# Fitting a nanobody to a helical face of an MmcQ/YjbR protein

How do you cover a greasy patch that has charged side chains in and around it? That is the problem at this site on an MmcQ/YjbR family DNA-binding protein from Oscillospiraceae. Its helices present leucines, phenylalanines and alanines next to glutamates and an arginine, which are costly to take out of water unless they find new polar partners.

Target sequence: MTKEEYLEFCGNLGGAVLDSPFSDDFESVVARHSAGRKWFALVMKLGEKWVVNLKCEPLEADFLRKIYEGVIPAYHMNKTHWNTVFLDSDVPRAEIERMTLASFALTEKKIRTGKNREILPK

Starting nanobody (VHH): QVQLQESGGGLVQPGGSLRLSCAASGDISNIKLMGWYRQSPGKQRELVATIISSGYKYHVYSVKGRFTISRENAKNAWYLQMNSLKPEDTGVYYCHAVVRGALASWGQGTQVTVSS

A model of the two together, with the target as the first chain:
């Protein structure tokens, strides 16, 4: 999967925005929720290869690292909750997309339902 | 842990339809994403569709427009509506869940056969 194909996928997600927030890095791109602005994907170079950093449940993250050569502990993020995924590796496109959707779901802002000021986000 | 049980597979002619069901039990309150995978003869298991807890759906290109993933909250059940079925859709279909705080879960699979 190319960087351009990956960014197109992210741009087609409902409630996602693409951003280049780094003043000294013009190539890296953040995908984040339009509501709440939380990051769910960071596309960047690691050496000469394109990678994406994605949030993942810790046990599942460890499992994915064991079955895919192209999944390693996150380079710039919390290694317990984030993986680095090589876009051009043994990881199929559909799995990269699934992991991205999982990260999107795991990073969604909690919405208070019917109770102002009674339940705070964790 | 979450336990998943698929149903609704069977034999159907090309152009026909099937509806797969996935019933979830156990610690279901933390399911963040449900997905359907399939394994065709001689191939590795592949993603078919996903739905996240907010309702966003993703379908792979080969099934887009023919298959629809959905959720029925009252029954803790997820569905894959499969229309315009082709012989290439033949395989074992697996339900999959991403669960906050746990390993992902898999069902046992249900056979779908599309043949004349």
């Amino acid at each position: 999967m190319t960087k351009e194909e990956y960014l197109e996928f992210c741009g087609n997600l409902g409630g996602a925005v693409l951003d280049s927030p780094f003043s000294d890095d013009f190539e890296s791109v953040v995908a984040r929720h339009s509501a709440g602005r939380k990051w769910f994907a960071l596309v960047m170079k690691l050496g000469e290869k394109w990678v994406v950093n994605l949030k993942c449940e810790p046990l599942e993250a460890d499992f994915l690292r064991k079955i895919y050569e192209g999944v390693i502990p996150a380079y710039h993020m919390n290694k317990t909750h984030w993986n680095t995924v090589f876009l051009d590796s043994d990881v199929p496109r559909a799995e990269i997309e699934r992991m991205t959707l999982a990260s999107f779901a795991l990073t969604e802002k909690k919405i208070r339902t019917g109770k102002n000021r009674e339940i705070l986000p964790k | 842990q979450v336990q998943l049980q698929e149903s609704g597979g069977g034999l159907v002619q090309p152009g026909g339809s099937l509806r797969l069901s996935c019933a979830a039990s156990g610690d279901i309150s933390n399911i963040k994403l449900m997905g359907w995978y399939r394994q065709s003869p001689g191939k590795q298991r592949e993603l078919v569709a996903t739905i996240i807890s907010s309702g966003y759906k993703y379908h792979v290109y080969s099934v887009k427009g023919r298959f629809t993933i959905s959720r029925e909250n009252a029954k803790n059940a997820w569905y894959l509506q499969m229309n315009s079925l082709k012989p290439e859709d033949t395989g074992v279909y697996y339900c999959h869940a991403v669960v906050r705080g746990a390993l992902a879960s898999w069902g046992q699979g249900t056979q779908v056969t599309v043949s004349s």

Every structure and outcome here is a computational prediction, with no binding measurement behind it. Residues are numbered sequentially along each chain, not by an antibody scheme, and belong to the nanobody unless marked as the target's.

## The CDR3 base and CDR2 flank

The first design, S53R+H96D, makes the modelled interaction much weaker than at the start. Originally, S53 in CDR2 grazes target E108, and H96 at the base of CDR3 rests against target R98. Salt bridges to both look plausible on paper, yet the variant cannot be placed reliably on the target. Complementary charges may not help without suitable geometry, though neither substitution can be blamed individually.

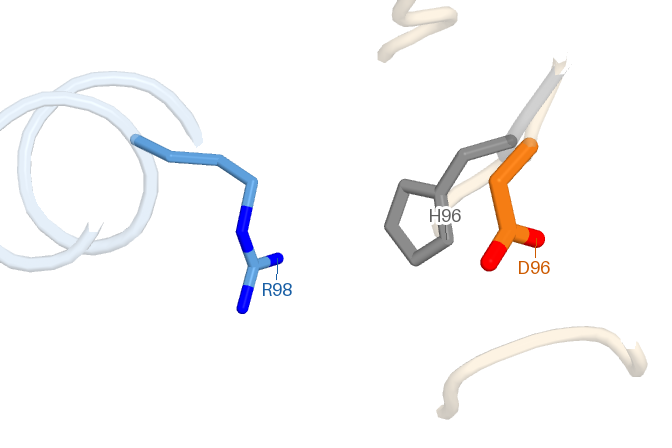
H96D beside target R98, with the variant laid onto the earlier pose, the old side chain gray, the new one orange and the target residue blue. The close-ups each come from a single predicted structure, whose polar contacts are dashed; the text counts only contacts that most of the models share.

Y58V, also made on the starting sequence, weakens the modelled interaction sharply. This CDR2 tyrosine lies against target F9 and E97 and hydrogen-bonds to the glutamate, whereas valine meets only target L13. A short, branched side chain probably lacks the reach to replace the ring and its hydroxyl.

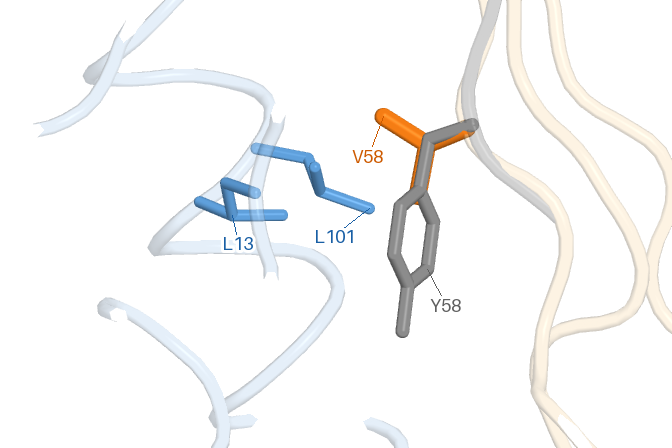
Y58V with target L13 and L101, the old binder laid onto the new pose.

## CDR1 and the neighbouring loops

With K32I, the modelled interaction gets stronger. The CDR1 lysine only brushes target A105 and L106, while isoleucine settles against both, and Y58 gains a contact with target N12. Alanine and leucine offer a charged amine nothing, so a hydrocarbon side chain is likely the better neighbour. This design becomes the running best.

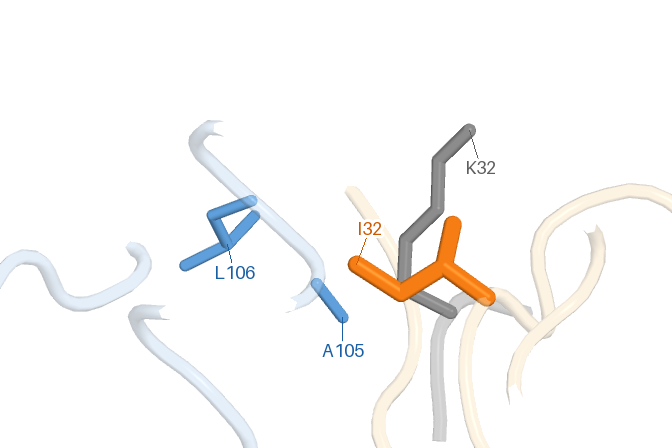
K32I next to target A105 and L106.

I32L+Y58L leaves the modelled interaction about as strong as before. L32 keeps the contacts with target A105 and L106, but the nanobody shifts, and position 58 trades target F9, N12 and L13 for target E97 and L101. Framework Y37 gains hydrogen bonds to target E95 and R98, while L33 loses target A105, and L47 and T50 lose target L101. Gains and losses seem to cancel, and the running best keeps I32 and Y58.

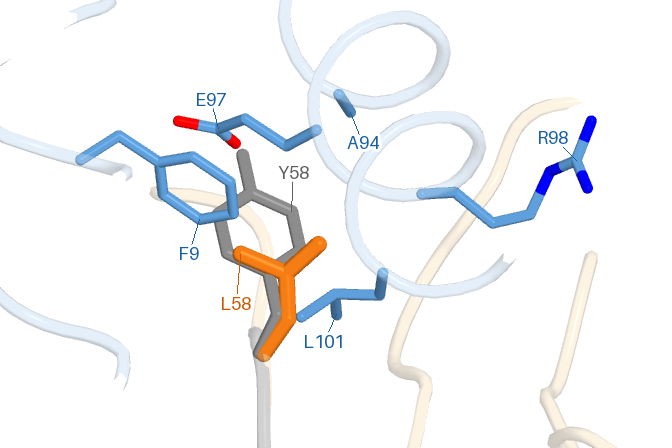
Y58L among target F9, A94, E97, R98 and L101, the old binder laid onto the new pose.

The pair L33F+R100Q gives a far weaker modelled interaction. In the running best, L33 sits on target L101 and A105, and R100 in CDR3 skims target E57 and L106. The variant has no dependable pose to inspect. The phenyl ring may crowd the helix, but its effect cannot be separated from that of the glutamine.

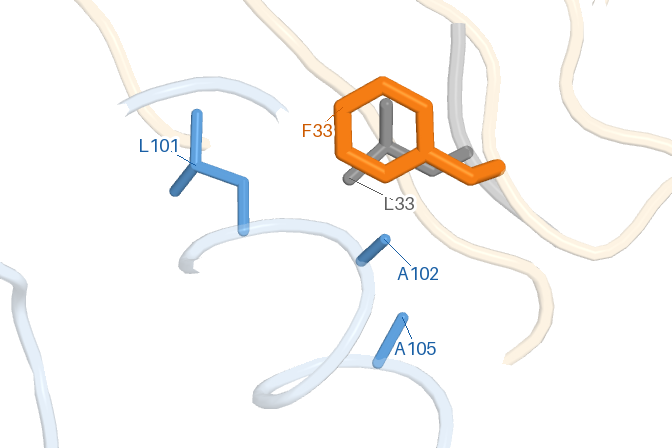
L33F facing target L101, A102 and A105.

## Around CDR3

A102K weakens the modelled interaction. The nanobody's alanine lightly touches target E57, L59 and E60, and lysine makes similarly faint contact with just the latter two. No salt bridge appears, so having glutamates nearby is apparently not enough to make a positive charge useful.

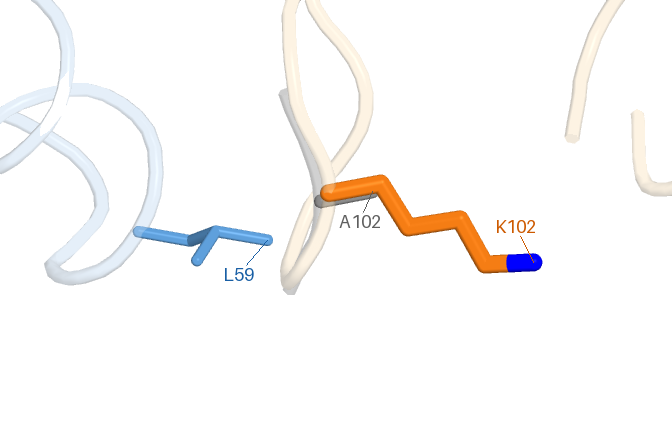
The nanobody's A102K near target L59.

The modelled interaction gets weaker with H96W. In the running best, histidine both lies against target R98 and hydrogen-bonds to it. Tryptophan keeps the packing without the bond, although Y37 gains contact with target A94, including a hydrogen bond to its backbone. Neutral histidine has a ring nitrogen that can accept a hydrogen bond from arginine and tryptophan does not, which may explain the difference.

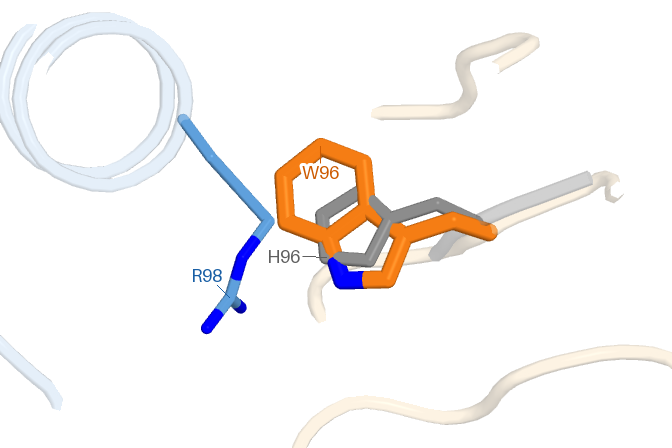
H96W against target R98.

Combining I32L+L103P yields a weaker modelled interaction. L32 again covers target A105 and L106. At position 103, however, leucine's packing against target L59 and F63 gives way to a glancing contact between proline and target E60, and H96 loses its hydrogen bond to target R98. Proline, which is shorter and constrains the backbone, is the likelier cause, though it is not tested alone.

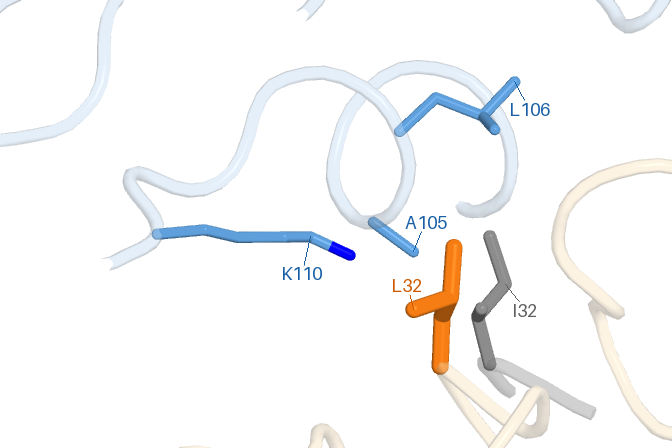
I32L with target A105, L106 and K110.

R100N on its own makes the modelled interaction weaker. Arginine only just reaches target E57 and L106, and asparagine keeps a faint contact with the glutamate alone. Such marginal contacts do little to explain the result.

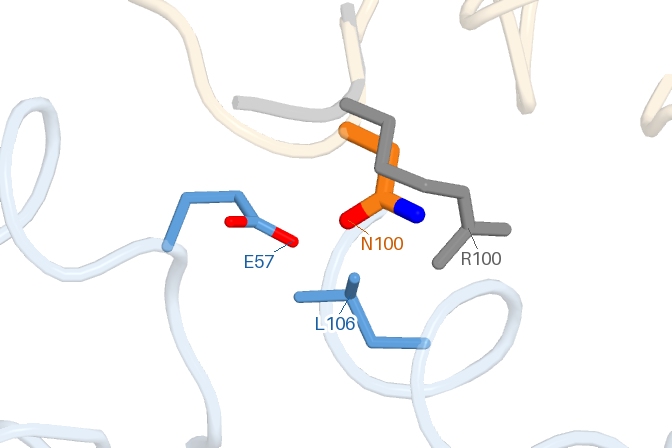
R100N near target E57 and L106.

## The hydrophobic patches and their surroundings

For I32W+Y58R, the modelled interaction is much weaker. I32 normally covers target A105 and L106, and Y58 covers target F9, N12 and L13, but the variant settles into no trustworthy pose. A bulky indole on one patch or a charge on the other, largely nonpolar one could be responsible, as could both.

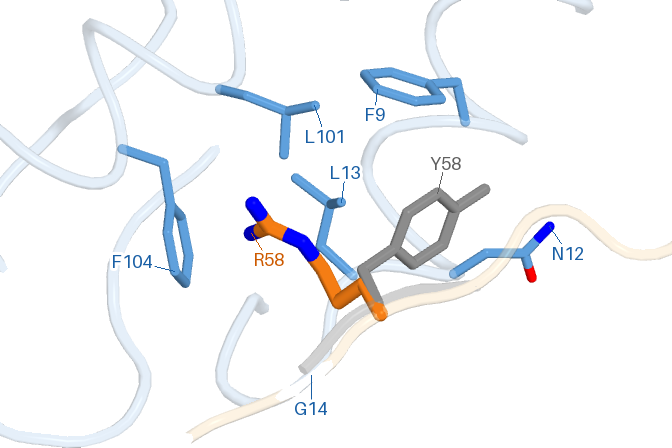
Y58R laid onto the earlier pose, with target F9, N12, L13, G14, L101 and F104.

N30L+M34V strengthens the modelled interaction. Neither CDR1 position holds a consistent contact with the target before or after, so the contacts offer no explanation. An effect on how the loop presents I32 and L33 is possible but speculative. Both substitutions join K32I in the running best.

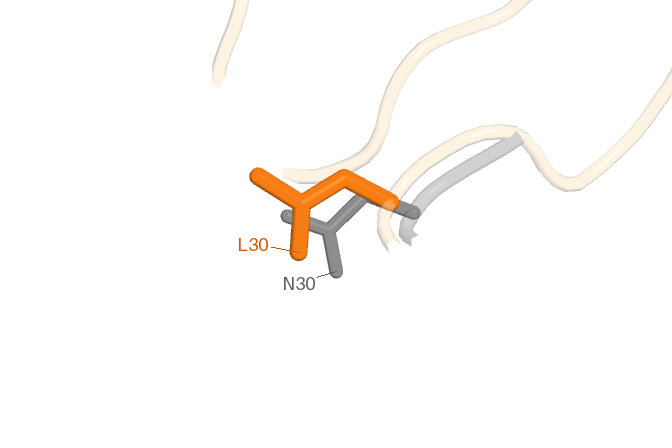
N30L, with no target residue close enough to be drawn.

A104M leaves the modelled interaction far weaker. The backbone hydrogen bond from this CDR3 position to target E60 survives, and methionine adds packing against target E60, F63 and R98. Meanwhile, L33 loses target A105, and H96 loses its hydrogen bond to target R98. The longer side chain may act as a wedge, making local contacts at the expense of the wider fit.

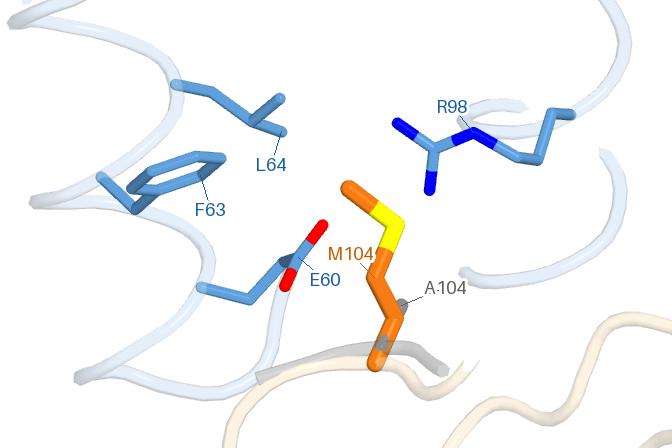
A104M among target E60, F63, L64 and R98.

## The rim and the central helix

With S54Y+G55E in CDR2, the modelled interaction grows stronger. Serine's hydrogen bond to target E108 disappears, and neither new side chain finds a lasting partner, just as G55 has none. The contacts do not account for the gain, and neither substitution can take sole credit. Both are carried into the running best.

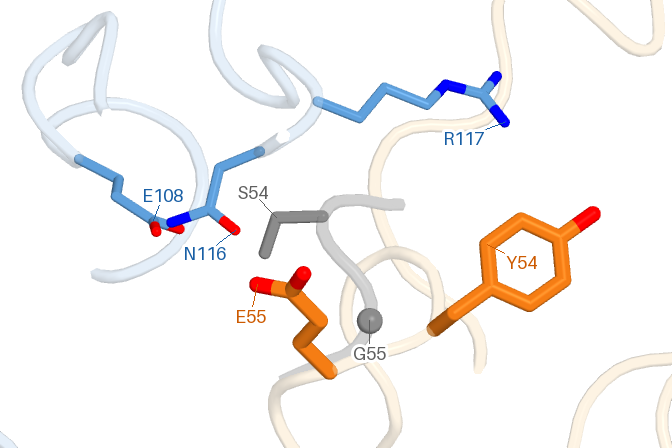
S54Y and G55E with target E108, N116 and R117.

L33Y greatly weakens the modelled interaction. Leucine fits against target L101 and A105, whereas the tyrosine variant has no reliable placement. This time position 33 changes alone, and the result agrees with the earlier design containing L33F. There is probably too little room against the helix for an aromatic ring.

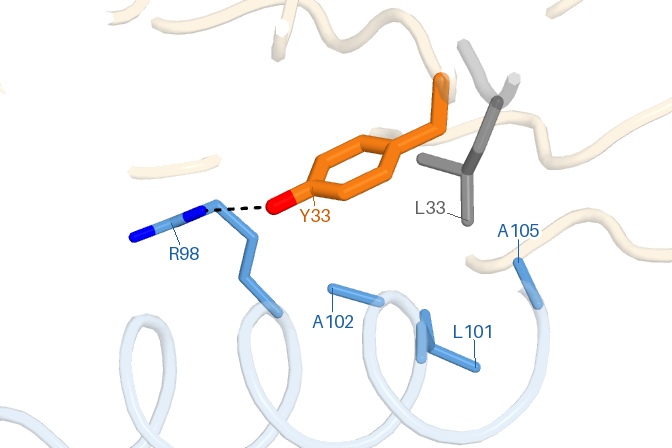
L33Y with target R98, L101, A102 and A105.

After R100H, the modelled interaction is essentially unchanged. Histidine turns arginine's passing contact with target E57 into a hydrogen bond. A bond at the rim may be worth little because water competes for it. The running best keeps R100.

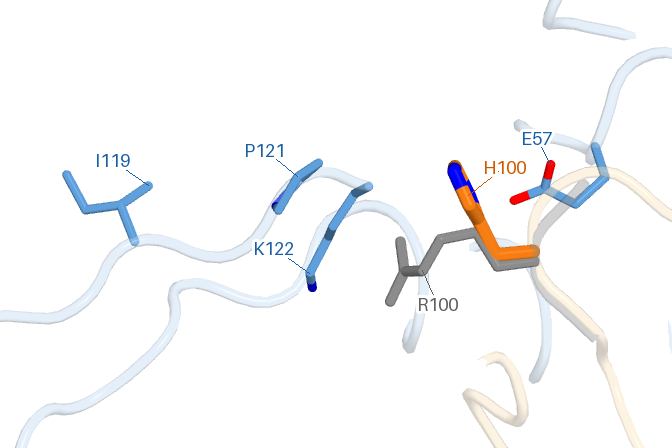
R100H with target E57, I119, P121 and K122.

L30N+E55G, which restores two starting residues, makes the modelled interaction weaker. Position 30 has no persistent target contact either way, nor does E55, and G55 merely grazes target K122. At least one of L30 and E55 therefore seems to contribute, for reasons the contacts do not reveal, and both stay.

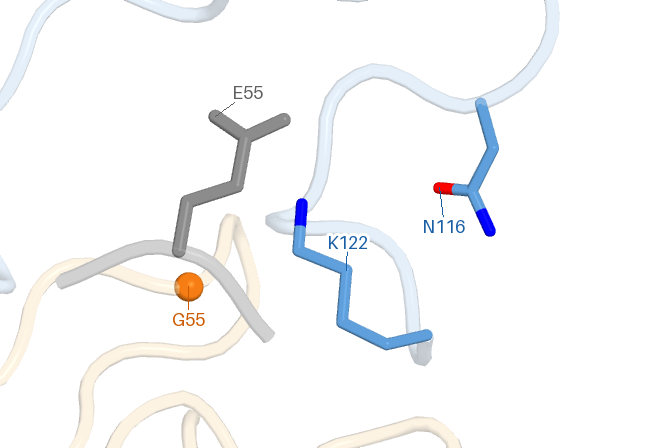
E55G near target N116 and K122.

## The whole interface

The best design overall carries N30L+K32I+M34V+S54Y+G55E. Its modelled interaction is much stronger than that of the starting nanobody, and its interface is predicted with confidence.

Final sequence: QVQLQESGGGLVQPGGSLRLSCAASGDISLIILVGWYRQSPGKQRELVATIISYEYKYHVYSVKGRFTISRENAKNAWYLQMNSLKPEDTGVYYCHAVVRGALASWGQGTQVTVSS

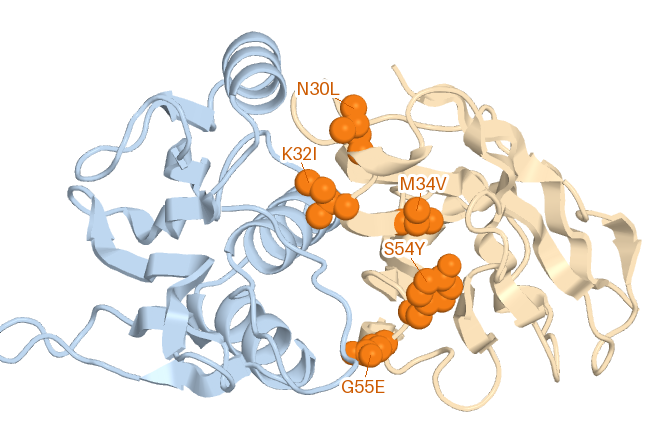
The final complex, with the target pale blue, the nanobody pale orange and side chains that differ from the start as orange spheres.

The predictions favor medium-sized aliphatic side chains along the target helix spanning L101 to L106, supplied by the nanobody's I32, L33, L47, I52 and V98. Beside them, Y58 covers target F9 and L13, Y56 hydrogen-bonds to the backbone of target L13 and G14, and L103 covers target L59 and F63. Position 58 appears to need reach: valine does poorly, while leucine is tolerated alongside I32L in a shifted pose.

For the charged residues, the predictions favor well-placed hydrogen bonds. H96 bonds to target R98, with Y37 and W106 packed against that arginine, and the backbones of G101 and A104 bond to target E57 and E60 respectively. They also favor keeping L30, V34, Y54 and E55 as a set, despite their lack of steady contacts.

The predictions argue against an aromatic ring at 33, tryptophan at 96, asparagine at 100, lysine at 102, a long side chain such as methionine at 104, and probably proline at 103. On this surface, they suggest weighing any added contact against the ones it displaces.